Mutating a minibinder against a HepT family RNase toxin

The target is a type VII toxin-antitoxin system HepT family RNase toxin from Gammaproteobacteria.

Target sequence: MILAEKLESLRKCVRRLEEKRAASIAELRADQDRQDILTLNLTRAVQLCVDMATHMLTTTEEPAPATMGEAFDGLAHLGLIDSTLQTQLKAAVGFRNVAIHNYQ

Starting binder: KKKKKKKLMKKFKKLLTKLLKNLVEEFKEYKKLDDDDDDDDDDDDDKRLAIFFKFITKQYELLSEIVDLLEEIEEEEEEEEEEEE

Folding the sequences together gives this model.
Amino acid sequence: MILAEKLESLRKCVRRLEEKRAASIAELRADQDRQDILTLNLTRAVQLCVDMATHMLTTTEEPAPATMGEAFDGLAHLGLIDSTLQTQLKAAVGFRNVAIHNYQ
Amino acid sequence: KKKKKKKLMKKFKKLLTKLLKNLVEEFKEYKKLDDDDDDDDDDDDDKRLAIFFKFITKQYELLSEIVDLLEEIEEEEEEEEEEEE
């Protein structure tokens, strides 16, 4: 099942978050690589969750969206999020890609 | 009754919505940092890290719950196909 592969990828992201979480802000400050790893895995984890939700709830109605903005549109269309959250998320998606030491 | 899957899906929707709302809140805090402080510099790094640290914890906890929940949903789908009564 395709969801099983995405779920396993999500599990790996969550384990990386657990392993790389710092006990303090000082540890984060001292380790740029840790910051980058955390940012990447947070971003991927969110994408995986949205992908899985879209797949589980829209498999017969729409093809998979190509962008995160389109994914949020789909979630709003299905009633999972309201239009206020949809608008806020579309504004935020670009910012998250550059919020820390983003690279996408 | 076979309501377990619907209950699990409803909970998944709630957790996903919270995850997404936290994403928006994180964005607002970073944006507020640029607007409220006139500093262009080193103060930003410390404040960005504080925001980052705060939201790593929130998102990690939600993502862990989502993983556990999705595993239950997957298990219920397999049982539904095999042993439906």

Every structure and binding effect described here is predicted by computation, not measured.

1. The binder takes p.Asp46Asn and p.Thr57Ser in helix 2. Asp46 forms a salt bridge with target Arg29, and Thr57 grazes target Arg21. Does predicted binding get worse or better? Most likely neither, so the starting design remains the incumbent, the best so far. Asn46 hydrogen-bonds to Arg29, suggesting that a neutral polar group suffices, and Ser57 stays peripheral.

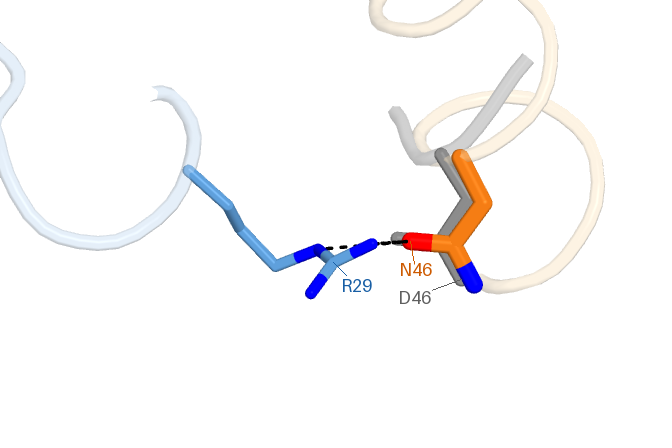
Binder p.Asp46Asn beside target Arg29, with the old side chain gray, the new one orange and target residues blue. These views use one predicted model apiece and draw its polar contacts as dashes; the text counts only contacts that most of the models share.

2. This mutant combines p.Leu19Val and p.Tyr30Val in helix 1 with p.Thr57Gln. Leu19 rests on target Cys49, Tyr30 on target Phe95 and Ala99. Is the binder improved? It appears not; predicted binding hardly changes. The valines only brush target Val46 and Phe95, and Gln57 remains marginal, so the lost packing seems dispensable.

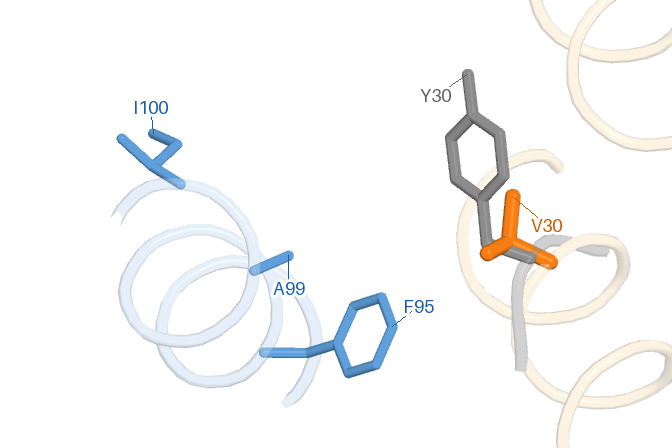
Binder p.Tyr30Val with target Phe95, Ala99 and Ile100.

3. With p.Leu20Phe in helix 1 and p.Phe53Tyr in helix 2, the affected residues touch target Leu89 and the target's Ala23–Leu28 stretch, respectively. Is predicted affinity enhanced over the incumbent? No, it is comparable. Phe20 reaches a hydrophobic pocket including target Val50, Phe72 and Leu75, and Tyr53 hydrogen-bonds to the Ala23 backbone. Binder Leu19 loses target Cys49, possibly offsetting these gains.

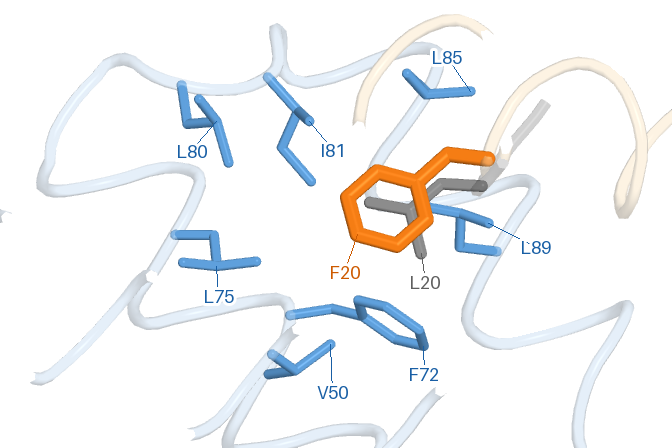
Binder p.Leu20Phe among target Val50, Phe72, Leu75, Leu80, Ile81, Leu85 and Leu89.

4. Here p.Thr17Phe replaces a helix 1 residue skimming target Leu80 and Leu85, while p.Asp46Glu lengthens the acid paired with target Arg29. How is the mutant predicted to fare? About equally. Phe17 packs against Leu85 and Glu46 keeps the salt bridge, but binder Lys13 leaves Leu80, perhaps trading one contact for another.

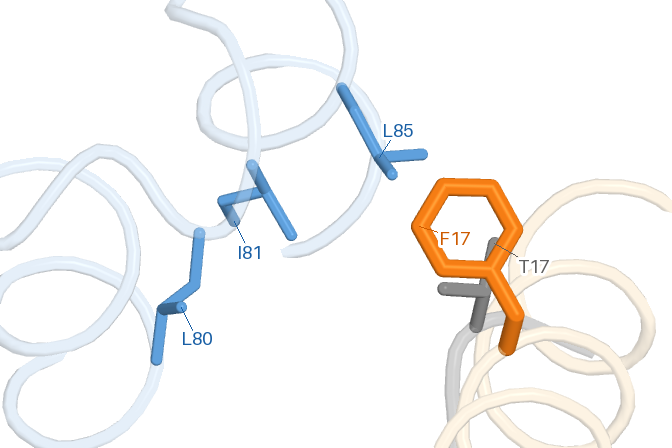
Binder p.Thr17Phe near target Leu80, Ile81 and Leu85.

5. The mutations are p.Lys13Phe, p.Tyr30Thr and p.Arg48Lys. In helix 1, Lys13 lies against target Leu57 and Leu80, and Tyr30 against target Phe95 and Ala99; Arg48 in helix 2 has no stable partner. Is binding expected to get worse or better? Most likely neither. Phe13 adds target Ala53 and Met56, Thr30 barely reaches Phe95, and Lys48 stays free. Gains and losses may cancel.

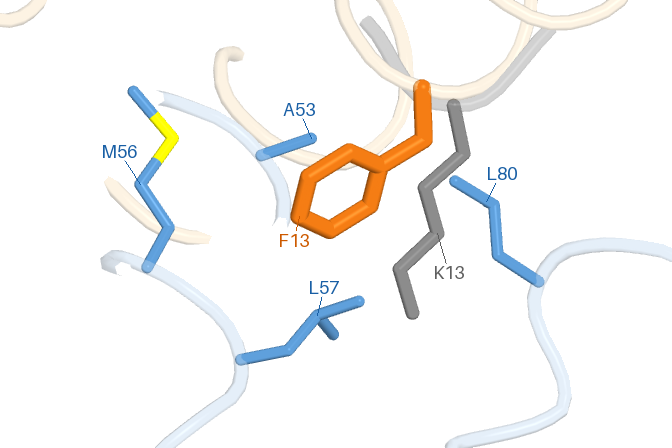
Binder p.Lys13Phe with target Ala53, Met56, Leu57 and Leu80.

6. This mutant pairs p.Leu23Glu in helix 1 with p.Glu74Val in helix 2. Leu23 packs against target Leu89 and Arg96, while Glu74 grazes target Ala4 and Leu7. Is the binder improved? It appears so in the prediction, and this becomes the incumbent. Glu23 forms a salt bridge with Arg96 and touches target Val46 and Phe95; Val74 settles on target Leu3 and Leu7. Each plausibly suits its surroundings, acid beside base and hydrocarbon beside leucines, though neither is tested alone.

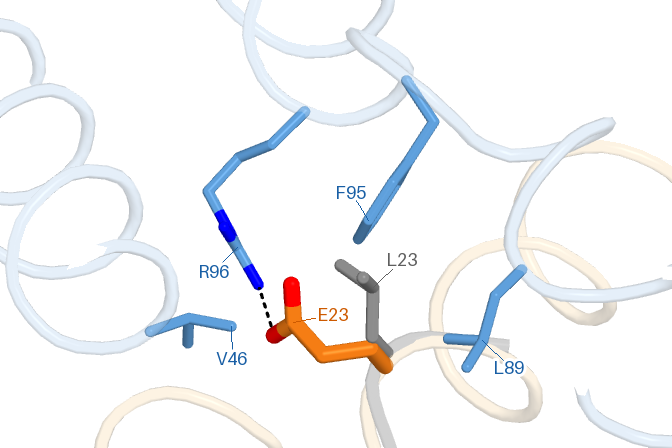
Binder p.Leu23Glu with target Val46, Leu89, Phe95 and Arg96.

7. Now p.Phe12Glu in helix 1 joins p.Ile56Trp and p.Glu77Phe in helix 2. Phe12 covers target Ala53 and Met56, Ile56 meets target Leu38, and Glu77 touches target Met1. Is predicted affinity enhanced? No, it is greatly diminished, and the mutant is dropped. No reliable binding pose emerges, so new contacts are unknown. A charge on a hydrophobic patch or a crowded tryptophan could be responsible, but the mutations cannot be separated.

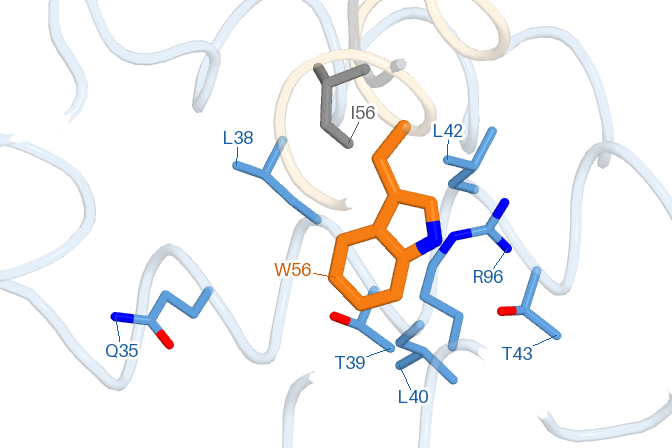
Binder p.Ile56Trp, laid onto the earlier design's pose, with target Gln35, Leu38, Thr39, Leu40, Leu42, Thr43 and Arg96.

8. This mutant carries p.Thr17Arg, p.Arg48Lys and p.Thr57Asn. Arg48 now hydrogen-bonds to the target's Ala99 backbone, while the threonines skim target Leu80, Leu85 and Arg21. How does it fare against the incumbent in prediction? About equally. Lys48 loses that bond, but Arg17 gains one to the Leu80 backbone and Asn57 one to Arg21. Such peripheral bonds may add little, since water competes for them.

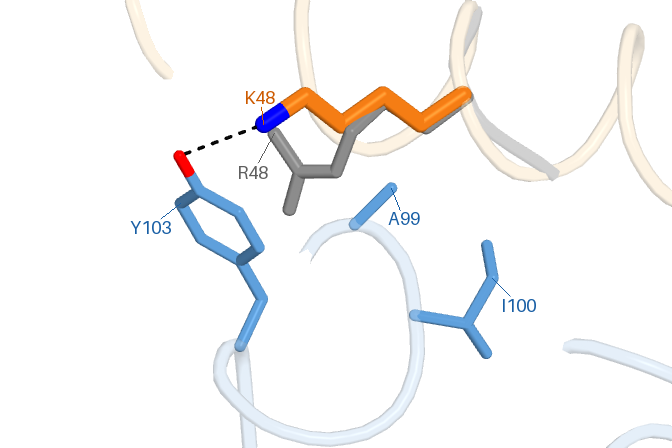
Binder p.Arg48Lys with target Ala99, Ile100 and Tyr103.

9. Helix 2 takes p.Asp46Glu, p.Ile56Thr and p.Leu70Ala. Asp46 pairs with target Arg29, Ile56 touches target Leu38, and Leu70 rests on target Leu7, Met52 and Met56. Does computed binding get worse or better? Most likely neither. The salt bridge survives, Thr56 meets target Leu42, and Ala70 keeps only faint contact. Binder Ile73 picks up Met56, which may compensate.

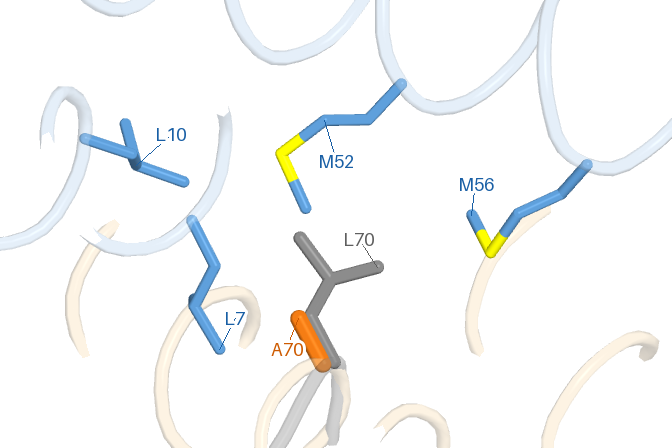
Binder p.Leu70Ala with target Leu7, Leu10, Met52 and Met56.

10. The mutations are p.Glu26Trp in helix 1 and p.Glu78Lys in helix 2. Glu26 touches target Phe95 and pairs with target Arg96; Glu78 grazes target Met1. Is the binder improved? It appears not; predicted binding stays level. Trp26 packs against target Leu42, Phe95 and Arg96, perhaps making up for the lost salt bridge, while Lys78 makes no lasting contact.

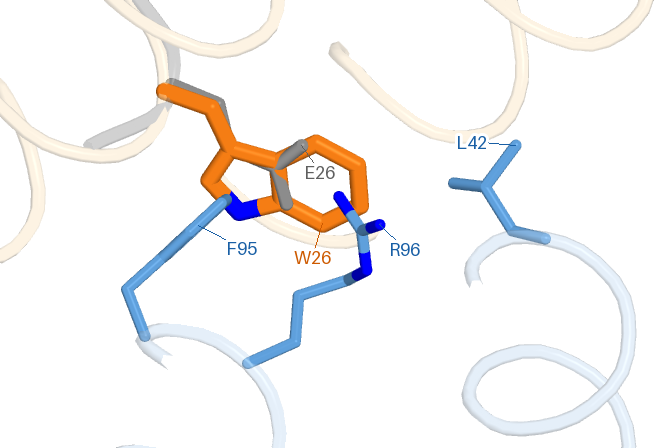
Binder p.Glu26Trp with target Leu42, Phe95 and Arg96.

11. Here p.Lys13Tyr and p.Lys21Arg in helix 1 accompany p.Glu85Gln at the binder's tail. Lys13 touches target Leu57 and Leu80, Lys21 touches target Leu85, and Glu85 has no partner. Is predicted affinity enhanced? Yes, and this mutant becomes the incumbent. Tyr13 adds target Ala53, Arg21 keeps Leu85, Gln85 stays free, and binder Arg48 gains target Tyr103. The ring may suit this hydrophobic patch, but the earlier Phe13 mutant made similar contacts without benefit, so the cause is uncertain.

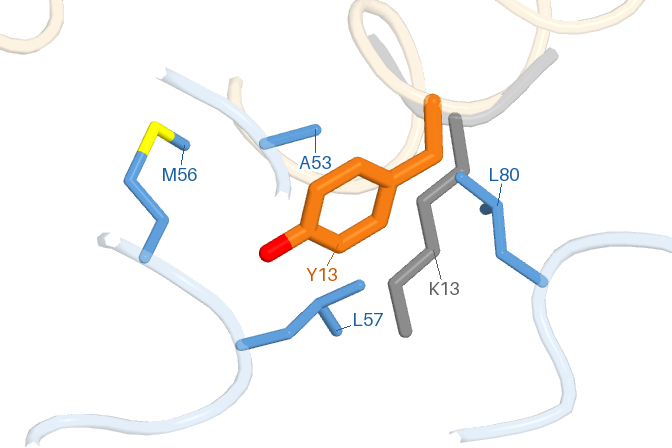
Binder p.Lys13Tyr with target Ala53, Met56, Leu57 and Leu80.

12. This mutant has p.Met9Lys in helix 1 and p.Glu77Ile in helix 2. Met9 lies on target Met56, and Glu77 currently lacks a stable contact. How is it predicted to fare? Better, making it the new incumbent. Lys9 still packs against Met56, while Ile77 and binder Glu78 meet target Met1. Nonpolar cover for Met1 may help, although Lys9 could contribute, and the Phe77 mutant cautions against assuming any hydrophobic residue will do.

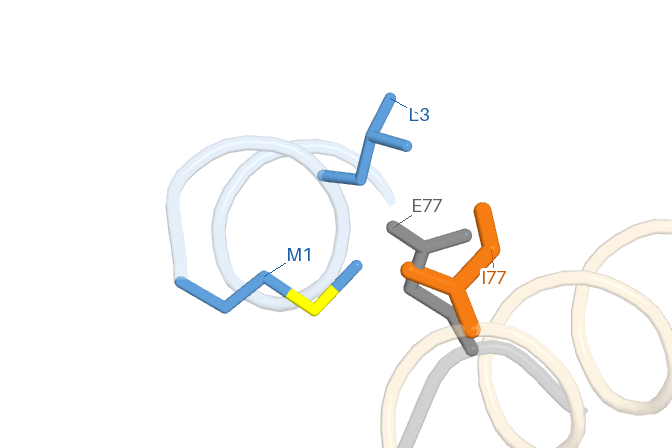
Binder p.Glu77Ile with target Met1 and Leu3.

13. Helix 2 receives p.Phe53Tyr and p.Glu71Leu. Phe53 sits on target Ala23, Ser24, Ile25 and Leu28, and Glu71 forms a salt bridge with target Arg11. Is binding expected to get worse or better? Most likely neither. Tyr53 again bonds to the Ala23 backbone without evident benefit. Leu71 packs on target Leu7 and Arg11, suggesting that packing can replace the charge pair.

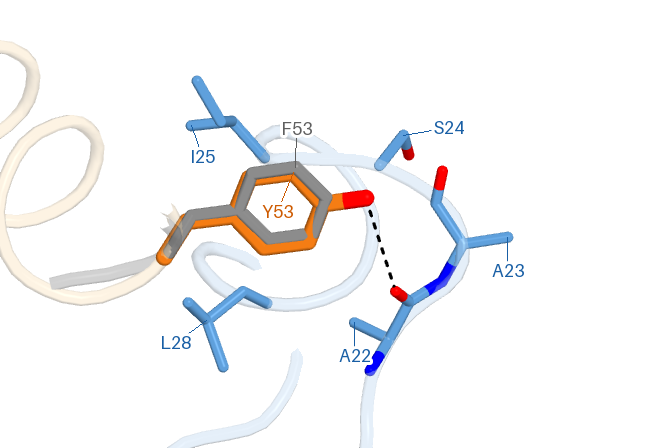
Binder p.Phe53Tyr with target Ala22, Ala23, Ser24, Ile25 and Leu28.

14. Now p.Phe27Pro and p.Lys28Met in helix 1 join p.Glu71Ala. Phe27 covers target Ala91, Ala92 and Phe95, Lys28 brushes target Gln88, and Glu71 pairs with target Arg11. Is the binder improved? It appears not; predicted binding worsens sharply, and the incumbent stays. The pose shifts, moving binder Phe12 from target Ala53 and Met56 to Phe95, Val98 and Ala99. Pro27 and Met28 hold no steady contact, and Ala71 barely reaches the target. Proline, which removes the ring and disrupts helices, is the likeliest cause, though it is not isolated.

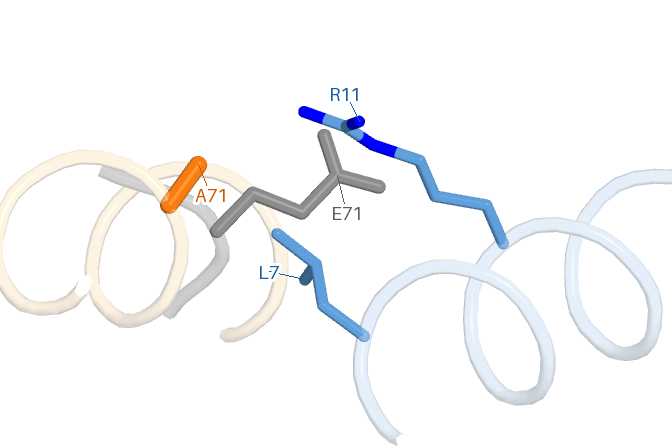
Binder p.Glu71Ala with target Leu7 and Arg11, the old binder laid onto the new pose.

15. This mutant combines p.Thr17Arg and p.Glu78Lys. Thr17 skims target Leu80 and Leu85, and Glu78 rests on target Met1. Is predicted affinity enhanced? No, it is comparable. Arg17 again bonds to the Leu80 backbone, and Lys78 keeps Met1, suggesting that charge matters little at position 78.

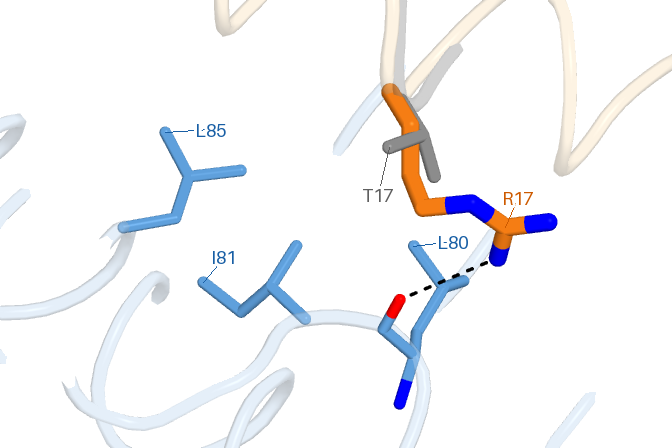
Binder p.Thr17Arg near target Leu80, Ile81 and Leu85.

16. Here p.Lys10Gln changes a helix 1 residue with no stable partner, and p.Asp46Glu alters the partner of target Arg29. How does the mutant fare in prediction? About equally. Gln10 stays free and Glu46 retains the salt bridge, so the interface chemistry seems essentially preserved.

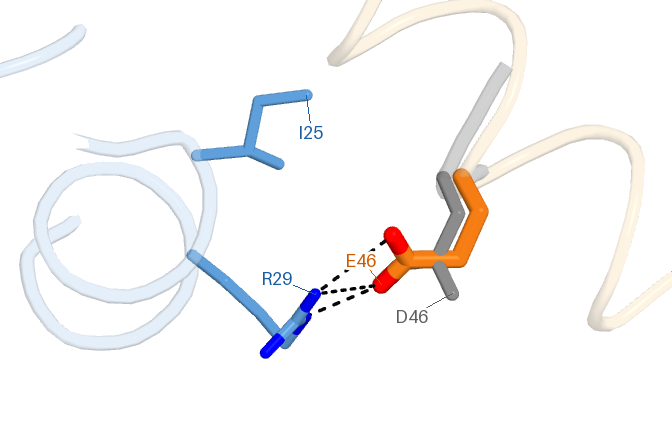
Binder p.Asp46Glu with target Ile25 and Arg29.

The best design is mutant 12, which carries p.Met9Lys, p.Lys13Tyr, p.Lys21Arg, p.Leu23Glu, p.Glu74Val, p.Glu77Ile and p.Glu85Gln. It is predicted to bind far better than the start, with a confidently modelled interface.

Final binder: KKKKKKKLKKKFYKLLTKLLRNEVEEFKEYKKLDDDDDDDDDDDDDKRLAIFFKFITKQYELLSEIVDLLEEIVEEIEEEEEEEQ

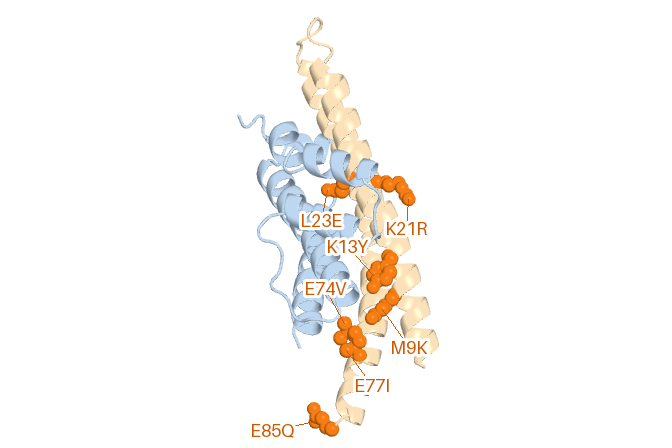
The final complex, target pale blue and binder pale orange, with side chains that differ from the start as orange spheres.

The predictions favor two intact helices presenting mostly hydrophobic faces. On helix 1, binder Phe12 and Tyr13 cover target Ala53, Met56 and Leu57, and Phe27 covers target Ala91, Ala92 and Phe95. On helix 2, binder Phe52 and an aromatic at 53 surround target Leu28, while aliphatic Val74 and Ile77 cover the target's N-terminal residues.

Acids suit the target's arginines: binder Glu23 and Glu26 face Arg96, Asp46 faces Arg29, and Glu71 faces Arg11. Of these, only Glu23 arrives with a predicted gain, and the others appear replaceable. Extra bulk at binder positions 17 and 20 brings no evident benefit, and positions 30 and 70 tolerate smaller residues. The changes to avoid, although each is tested only in combination, are proline within helix 1, an acid at position 12, and large aromatics at 56 and 77.